The target is a nuclear transport factor 2 family protein from Kineosporia.

Target sequence: MMSSVLEDLVQASTVSPVAMREVLARYLADEIEVRHQPADPTDGVYPAKTLLEALAQREELFTTLMPDYAETSRVSGDGDEITVELNLTGTLPDGTAIDVRGTDVVLVREGRIVRLTGSFDAEQMRPLVQALQG

Starting nanobody, numbered sequentially along the chain: EVQLVESGGGTVQPGGSLRLSCEVSGTIFSNNIMGWDRQAPGKQRELVATISSSGVTSYADSVKGRFAISRDKDKNTVYLEMNNLKPEDTAVYYCDVIVLLGPGGLAVVSWGQGTQVTVSS

The two are predicted to dock like this:
């Protein structure tokens, strides 16, 4: 009996963000449709390798910016459509608290992740985006 | 502070070619996805090409086979070679730094002032 994408994501969510990335590495299709709600210029189709590299680089970037950076997740849904609720926290160098909540909807087809749809609160994201801009 | 400076735009006839350049200052270039997006009058910005830190590329359907993105880490520069240009390619082109904010949440976190490309008959 093979593990499902849902089962592996649920298990990884109780372990670490690295474990979550490893599940994505196992299940991403060769090309993935990325969407946002609301629609964003970065909507499009991306190679799996591009997304996996970006995930690894994000952790380094955020940890460097915010030494207390932390990420937690909660996974729910069924085998074909999985919801990952995320909470990103940390403290910017100027003392601003980051507490960003977001949702990724993971669409599965034939045992592979084919689409990711992201929705993050723009107001909660703004201080983080501004800090990344310099 | 990250700064990006686009250049290489201009006016060409349909079927022509242009090479855009983006010089990047700061350390963010070597570790992040870089991209080019464009905005035509009255239209929303659209991402036309991306290149990962290791050089993996992707393209919008509207430019596949005609545009090529590349990067030179020694010069901290991103290029967009545009061939067989069409009137619908007319737009301001922006060089982008793209960061993954969540598993499916990409965002442009820095961009330049843009360079105009005009394709006119």
């Amino acid at each position: 009996m093979m593990s499902s994408v849902l089962e592996d994501l649920v298990q990884a969510s109780t372990v670490s963000p690295v474990a979550m990335r490893e599940v994505l590495a196992r299940y991403l299709a060769d090309e993935i449709e990325v969407r946002h709600q609301p629609a964003d210029p970065t909507d499009g189709v991306y190679p799996a390798k591009t997304l996996l590299e970006a995930l690894a680089q994000r952790e380094e970037l955020f940890t460097t910016l915010m030494p207390d950076y932390a990420e937690t997740s909660r996974v729910s849904g069924d085998g074909d459509e999985i919801t990952v609720e995320l909470n990103l926290t940390g403290t910017l160098p100027d003392g601003t608290a980051i507490d960003v909540r977001g949702t990724d909807v993971v669409l599965v087809r034939e045992g592979r992740i084919v689409r990711l749809t992201g929705s993050f609160d723009a107001e909660q994201m703004r201080p983080l985006v501004q800090a990344l801009q310099g | 502070e990250v700064q990006l400076v686009e250049s290489g735009g201009g006016t060409v006839q349909p079927g022509g070619s242009l090479r855009l350049s983006c010089e990047v200052s700061g350390t963010i270039f070597s570790n992040n996805i870089m991209g080019w997006d464009r905005q035509a009058p009255g239209k929303q910005r659209e991402l036309v090409a991306t290149i990962s830190s290791s050089g993996v590329t992707s393209y919008a359907d509207s430019v596949k086979g005609r545009f090529a993105i590349s990067r030179d880490k020694d010069k901290n520069t991103v290029y967009l070679e545009m061939n067989n240009l069409k009137p619908e390619d007319t737009a301001v082109y922006y060089c982008d730094v793209i960061v993954l904010l969540g598993p499916g949440g990409l965002a442009v976190v820095s961009w330049g002032q843009g360079t105009q490309v005009t394709v006119s008959s």

All structures and binding effects described here are computed, and none has been measured.

## Candidate 1: L101Q and V108A

Both replacements are in CDR3. L101 rests against target F62 and M125, with a backbone hydrogen bond to target R58, while V108 only grazes target T42.

Predicted affinity falls sharply, so the starting design remains the baseline. Q101 touches target F120 and M125 but loses F62 and the R58 bond, and A108 stays marginal. A polar amide among hydrophobic side chains is the likelier problem, though neither replacement is tested alone.

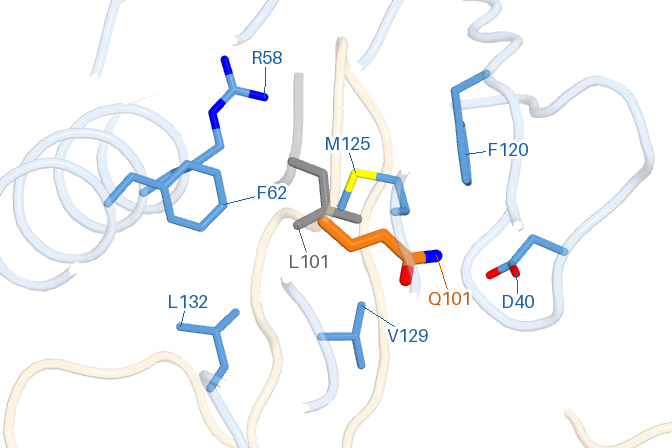
L101Q, with the old side chain gray, the new one orange and target residues blue, including R58, F62, F120 and M125. Throughout, dashed lines are the polar contacts of just the one model drawn; a bond that most other predictions lack is treated as absent in the text.

## Candidate 2: S58A

S58 in CDR2 lies against target P47. With alanine, predicted affinity is essentially unchanged, and the baseline keeps serine. A58 makes the same contact, suggesting that the hydroxyl contributes little.

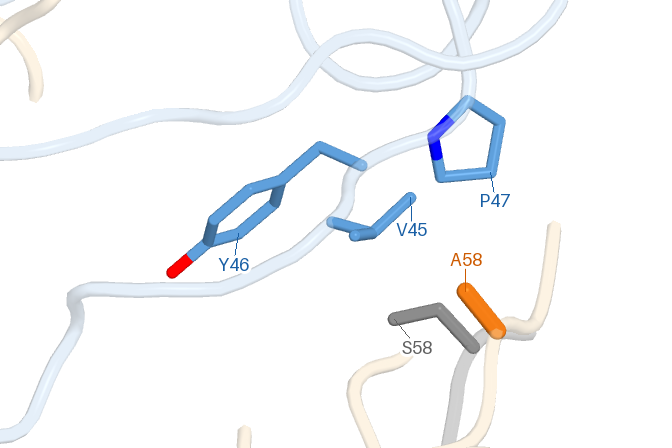
S58A beside target V45, Y46 and P47.

## Candidate 3: G105S and V109D

In CDR3, G105 brushes target H36, D104 and F120, and the backbone of V109 hydrogen-bonds to target Q133.

Predicted affinity rises, and this becomes the baseline. S105 bonds to target D104 through both backbone and side chain and sits against target F120, while the D109 side chain bonds to target Q133. Elsewhere, binder E1 gains a backbone bond to target G134. Both new side chains find polar partners, which plausibly helps, but their contributions cannot be separated.

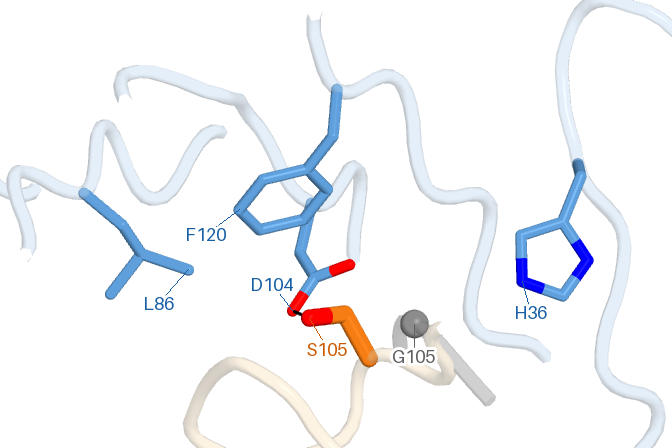
G105S among target H36, L86, D104 and F120.

## Candidate 4: T50I and V56I

In the binder's CDR2, T50 touches target Y46, and V56 touches target P47 and K49.

The pair brings a large fall in predicted affinity and is dropped. I50 still meets target Y46, but I56 keeps only target K49. The bond from binder E1 to target G134 and the contact of binder W111 with target Q133 also disappear. The bulkier side chains may shift how the nanobody sits, and either could be responsible.

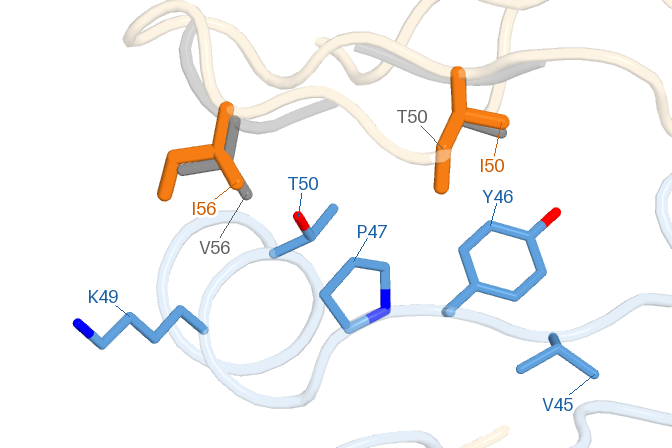
Binder V56I and T50I near target Y46, P47, K49 and T50.

## Candidate 5: S54V

S54 in CDR2 hydrogen-bonds to target E53 through its backbone and its hydroxyl. Predicted affinity falls steeply with valine, so serine stays.

V54 touches target E53 but makes neither bond. Covering a carboxylate with a nonpolar group while removing its hydrogen-bond donors probably accounts for the cost.

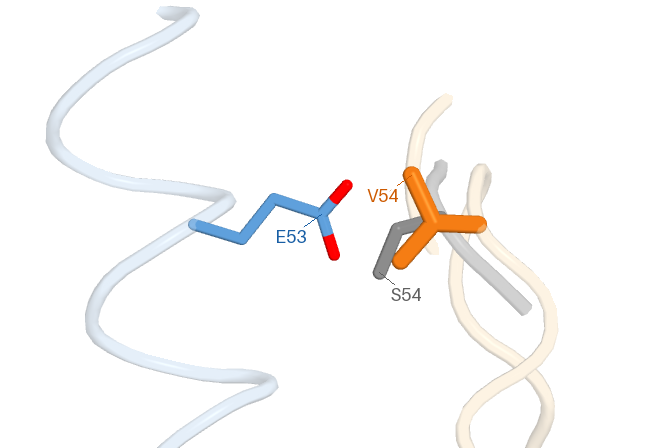
S54V next to target E53.

## Candidate 6: N32R, L100A and L101I

N32 in CDR1 hardly reaches target L61. In CDR3, L100 contacts target L51, A54 and L55, while L101 contacts target F62, L88, F120 and M125 and bonds to target R58 through its backbone.

Together they raise predicted affinity, and all three enter the baseline. R32 hydrogen-bonds to the backbone of target L132, A100 fits against target A54 and R58, and I101 retains target M125 and the R58 bond. Binder I28 and N31 also pick up target Q133 and L61, respectively. Closer CDR1 engagement may outweigh the lost leucine packing, but no single replacement can take the credit.

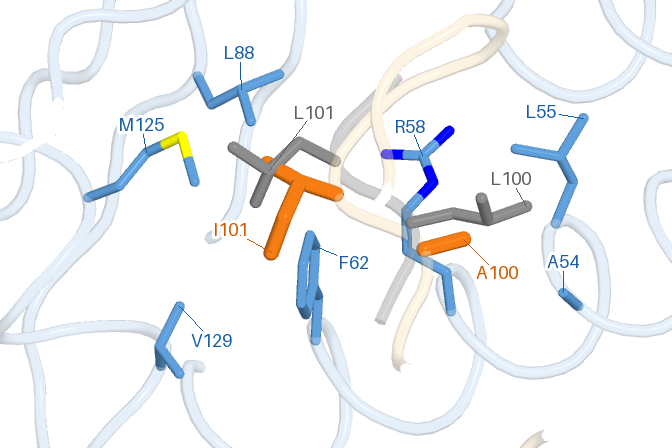
L101I and L100A with target A54, L55, R58, F62 and M125.

## Candidate 7: S54D, I98F and L106S

S54 in CDR2 bonds to target E53. In CDR3, I98 touches target T42, and L106 nestles among target V34, T42, Y46 and L51, its backbone bonded to target H36.

Predicted affinity falls far below the baseline, and none is kept. D54 puts a negative charge beside target E53, S106 makes backbone bonds but loses the leucine's packing, and F98 adds target Y46. Charge repulsion and lost hydrophobic contact are both plausible causes, leaving the effect of F98 unknown.

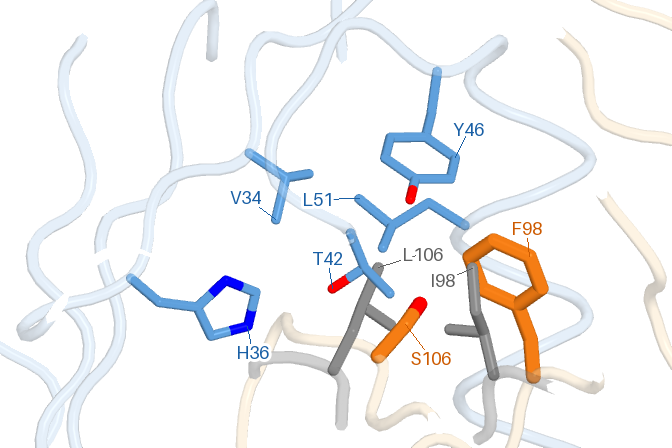
L106S and I98F with target V34, H36, T42, Y46 and L51.

## Candidate 8: I33L

I33 in CDR1 lies on the target helix at T50 and A54. With leucine, predicted affinity rises, giving a new baseline.

L33 keeps only target T50, but its neighbors rearrange. Binder I28 moves to target L61, binder F29 meets target E60, and binder V2 gains a backbone bond to target Q133, while binder R32 releases target L132. The benefit seems to come from how the differently branched side chain lets the loop settle.

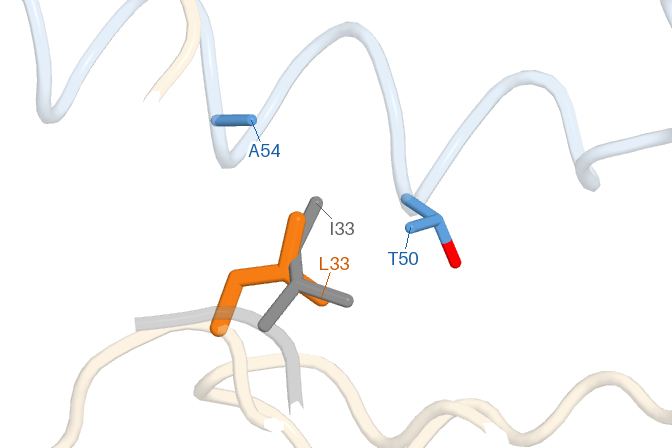
I33L beside target T50 and A54.

## Candidate 9: L106I

L106 in CDR3 fits against target V34, T42 and Y46, with backbone bonds to target H36 and T42. The result is a sharp fall in predicted affinity, and leucine is retained.

I106 loses that packing and both bonds, and merely skims target H36. Since the two residues are isomers, shape is the likely issue: branching next to the backbone may keep the loop from seating.

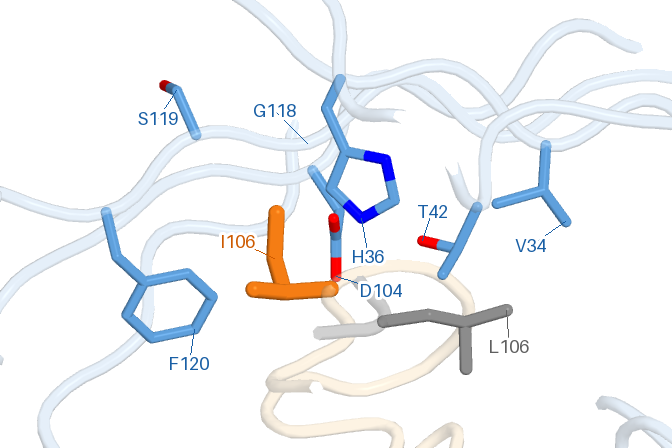
L106I near target V34, H36, T42 and F120.

## Candidate 10: G104T

Binder G104 in CDR3 makes a backbone hydrogen bond to target D104. Predicted affinity falls heavily, leaving the baseline as it is.

T104 keeps that bond, adds a side-chain bond and touches target L116, so its own contacts do not explain the result. The loop may need glycine's small size or backbone freedom. Binder F29 also loses target E60 and L61.

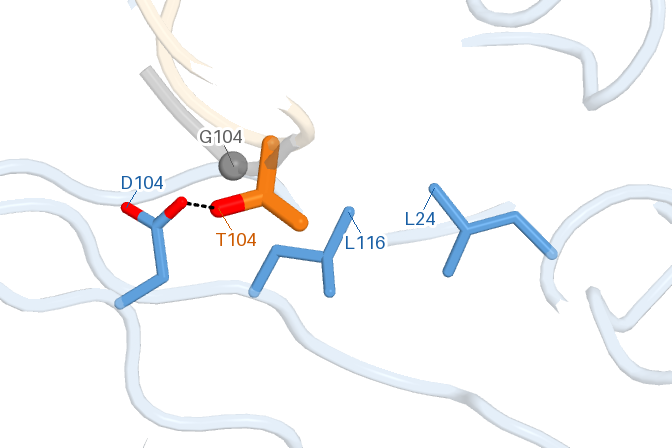
G104T with target L24, D104 and L116.

## Candidate 11: D109Y

D109 in CDR3 touches target L132 and bonds through its backbone to target Q133. Tyrosine lowers predicted affinity and is not carried forward.

Y109 lies against target V129 and L132, but the Q133 bond is gone, as is the bond from binder L106 to target T42. The ring may gain its packing by displacing the loop's backbone.

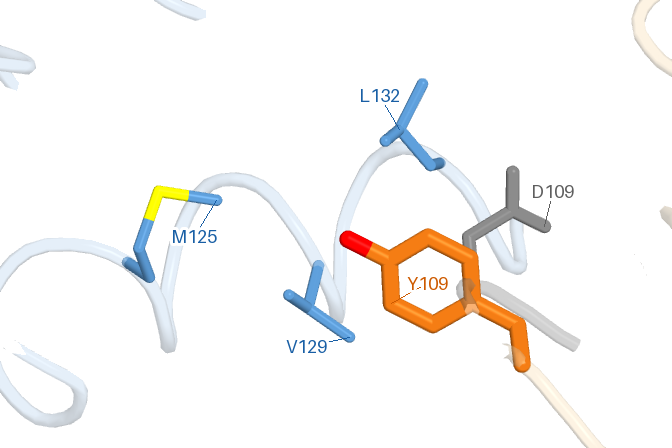
D109Y near target M125, V129 and L132.

## Candidate 12: S105D

S105 in CDR3 hydrogen-bonds to target D104 and touches target F120. Predicted affinity holds about level, and serine remains in the baseline.

D105 keeps the F120 contact and bonds to target H36 instead. Trading one polar partner for another may explain why an acid is tolerated here.

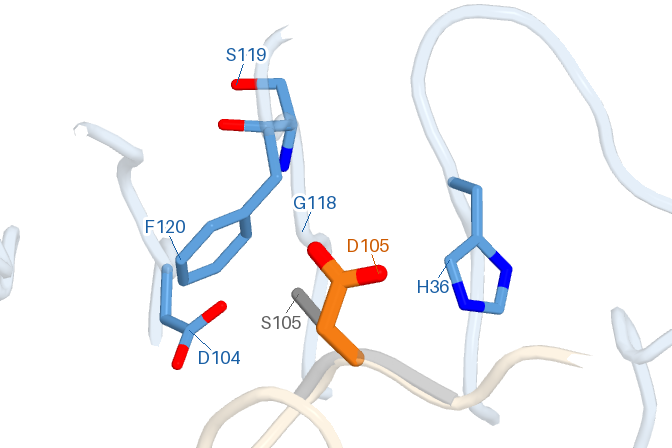
S105D among target H36, D104 and F120.

## Candidate 13: G104S and D109E

In CDR3, the backbones of G104 and D109 bond to target D104 and Q133, respectively, and D109 also touches target L132.

Predicted affinity falls by a wide margin, so both are discarded. S104 bonds to target D104 through its side chain and touches target L116, while E109 contacts target V129 and Q133. Neither backbone bond survives. This fits a preference for glycine at binder position 104, although the longer acid could also contribute.

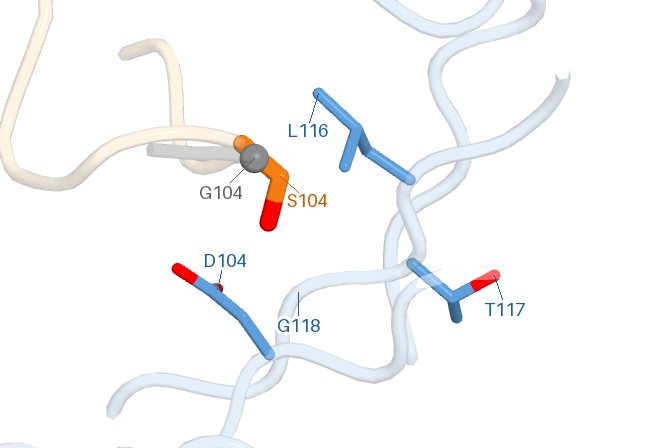
G104S beside target D104, L116, T117 and G118.

## Candidate 14: I28L, F29G and G102L

In CDR1, I28 touches target L61, and F29 covers target E60 and L61. Binder G102 in CDR3 sits loosely near target L55, R58, L86, D104 and F120.

Here predicted affinity falls, and the baseline stands. L28 keeps its contact, G29 has no lasting one, and L102 reaches target L86 and G102. Losing the aromatic ring may cost more than the leucine adds, though crowding in CDR3 is also possible.

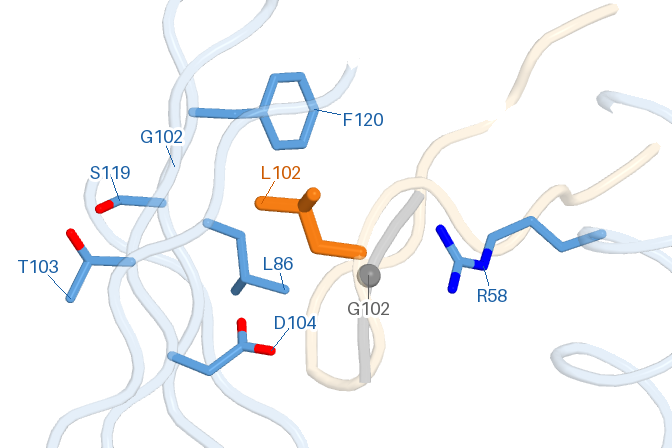
Binder G102L with target R58, L86, G102, D104 and F120.

## Candidate 15: R32N and L33I

These replacements restore two starting residues in CDR1, where R32 now hydrogen-bonds to target Q57 and L33 touches target T50.

A steep fall in predicted affinity follows, and neither is adopted. N32 scarcely reaches target Q57. I33 regains target A54, but binder I28 and F29 lose their contacts around target E60 and L61. This supports the idea that the arrangement of the whole loop matters more than packing at position 33.

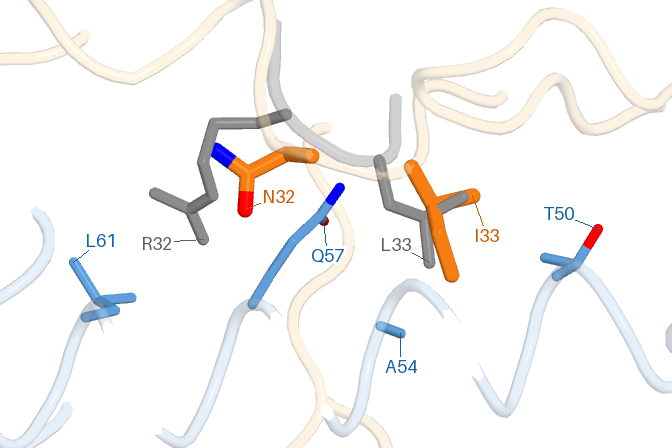
L33I and R32N with target T50, A54, Q57 and L61.

## The resulting design and what the target favors

Candidate 8 is the best overall. It carries N32R, I33L, L100A, L101I, G105S and V109D, and its predicted affinity is far above the start, with a confidently modelled interface.

Final sequence: EVQLVESGGGTVQPGGSLRLSCEVSGTIFSNRLMGWDRQAPGKQRELVATISSSGVTSYADSVKGRFAISRDKDKNTVYLEMNNLKPEDTAVYYCDVIVAIGPGSLAVDSWGQGTQVTVSS

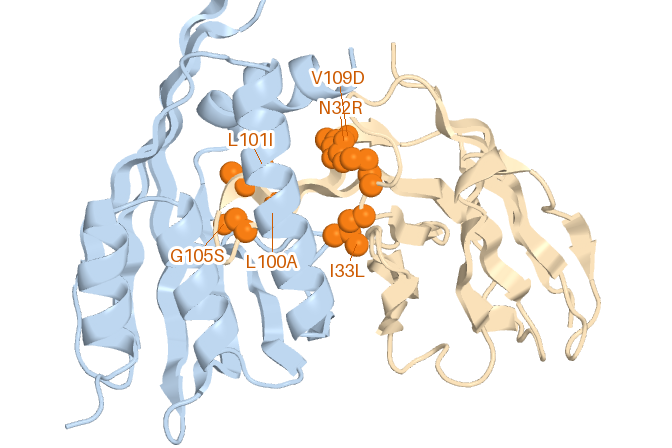
The final complex, with the target pale blue, the binder pale orange and side chains that differ from the start as orange spheres.

In CDR3, the predictions favor glycine at 104 beside target D104, and leucine at 106 against target V34, T42 and Y46. Serine or aspartate at 105 can supply a hydrogen bond. Alanine at 100, a hydrophobic residue at 101 and aspartate at 109 also appear suitable, though their gains come only in combinations.

Along the target helix from T50 to L61, the predictions favor serine at binder position 54 to bond with target E53, and leucine at 33. In that arrangement, binder R32 reaches target Q57, and binder I28 and F29 cover target L61. Position 58 accepts serine or alanine.

They disfavor valine, and probably an acid, at 54, as well as threonine at 104, isoleucine at 106 and tyrosine at 109. Added bulk at 50 and 56 together also fares poorly. In these models, extra side-chain contact is seldom worth disturbing the loops' backbone hydrogen bonds.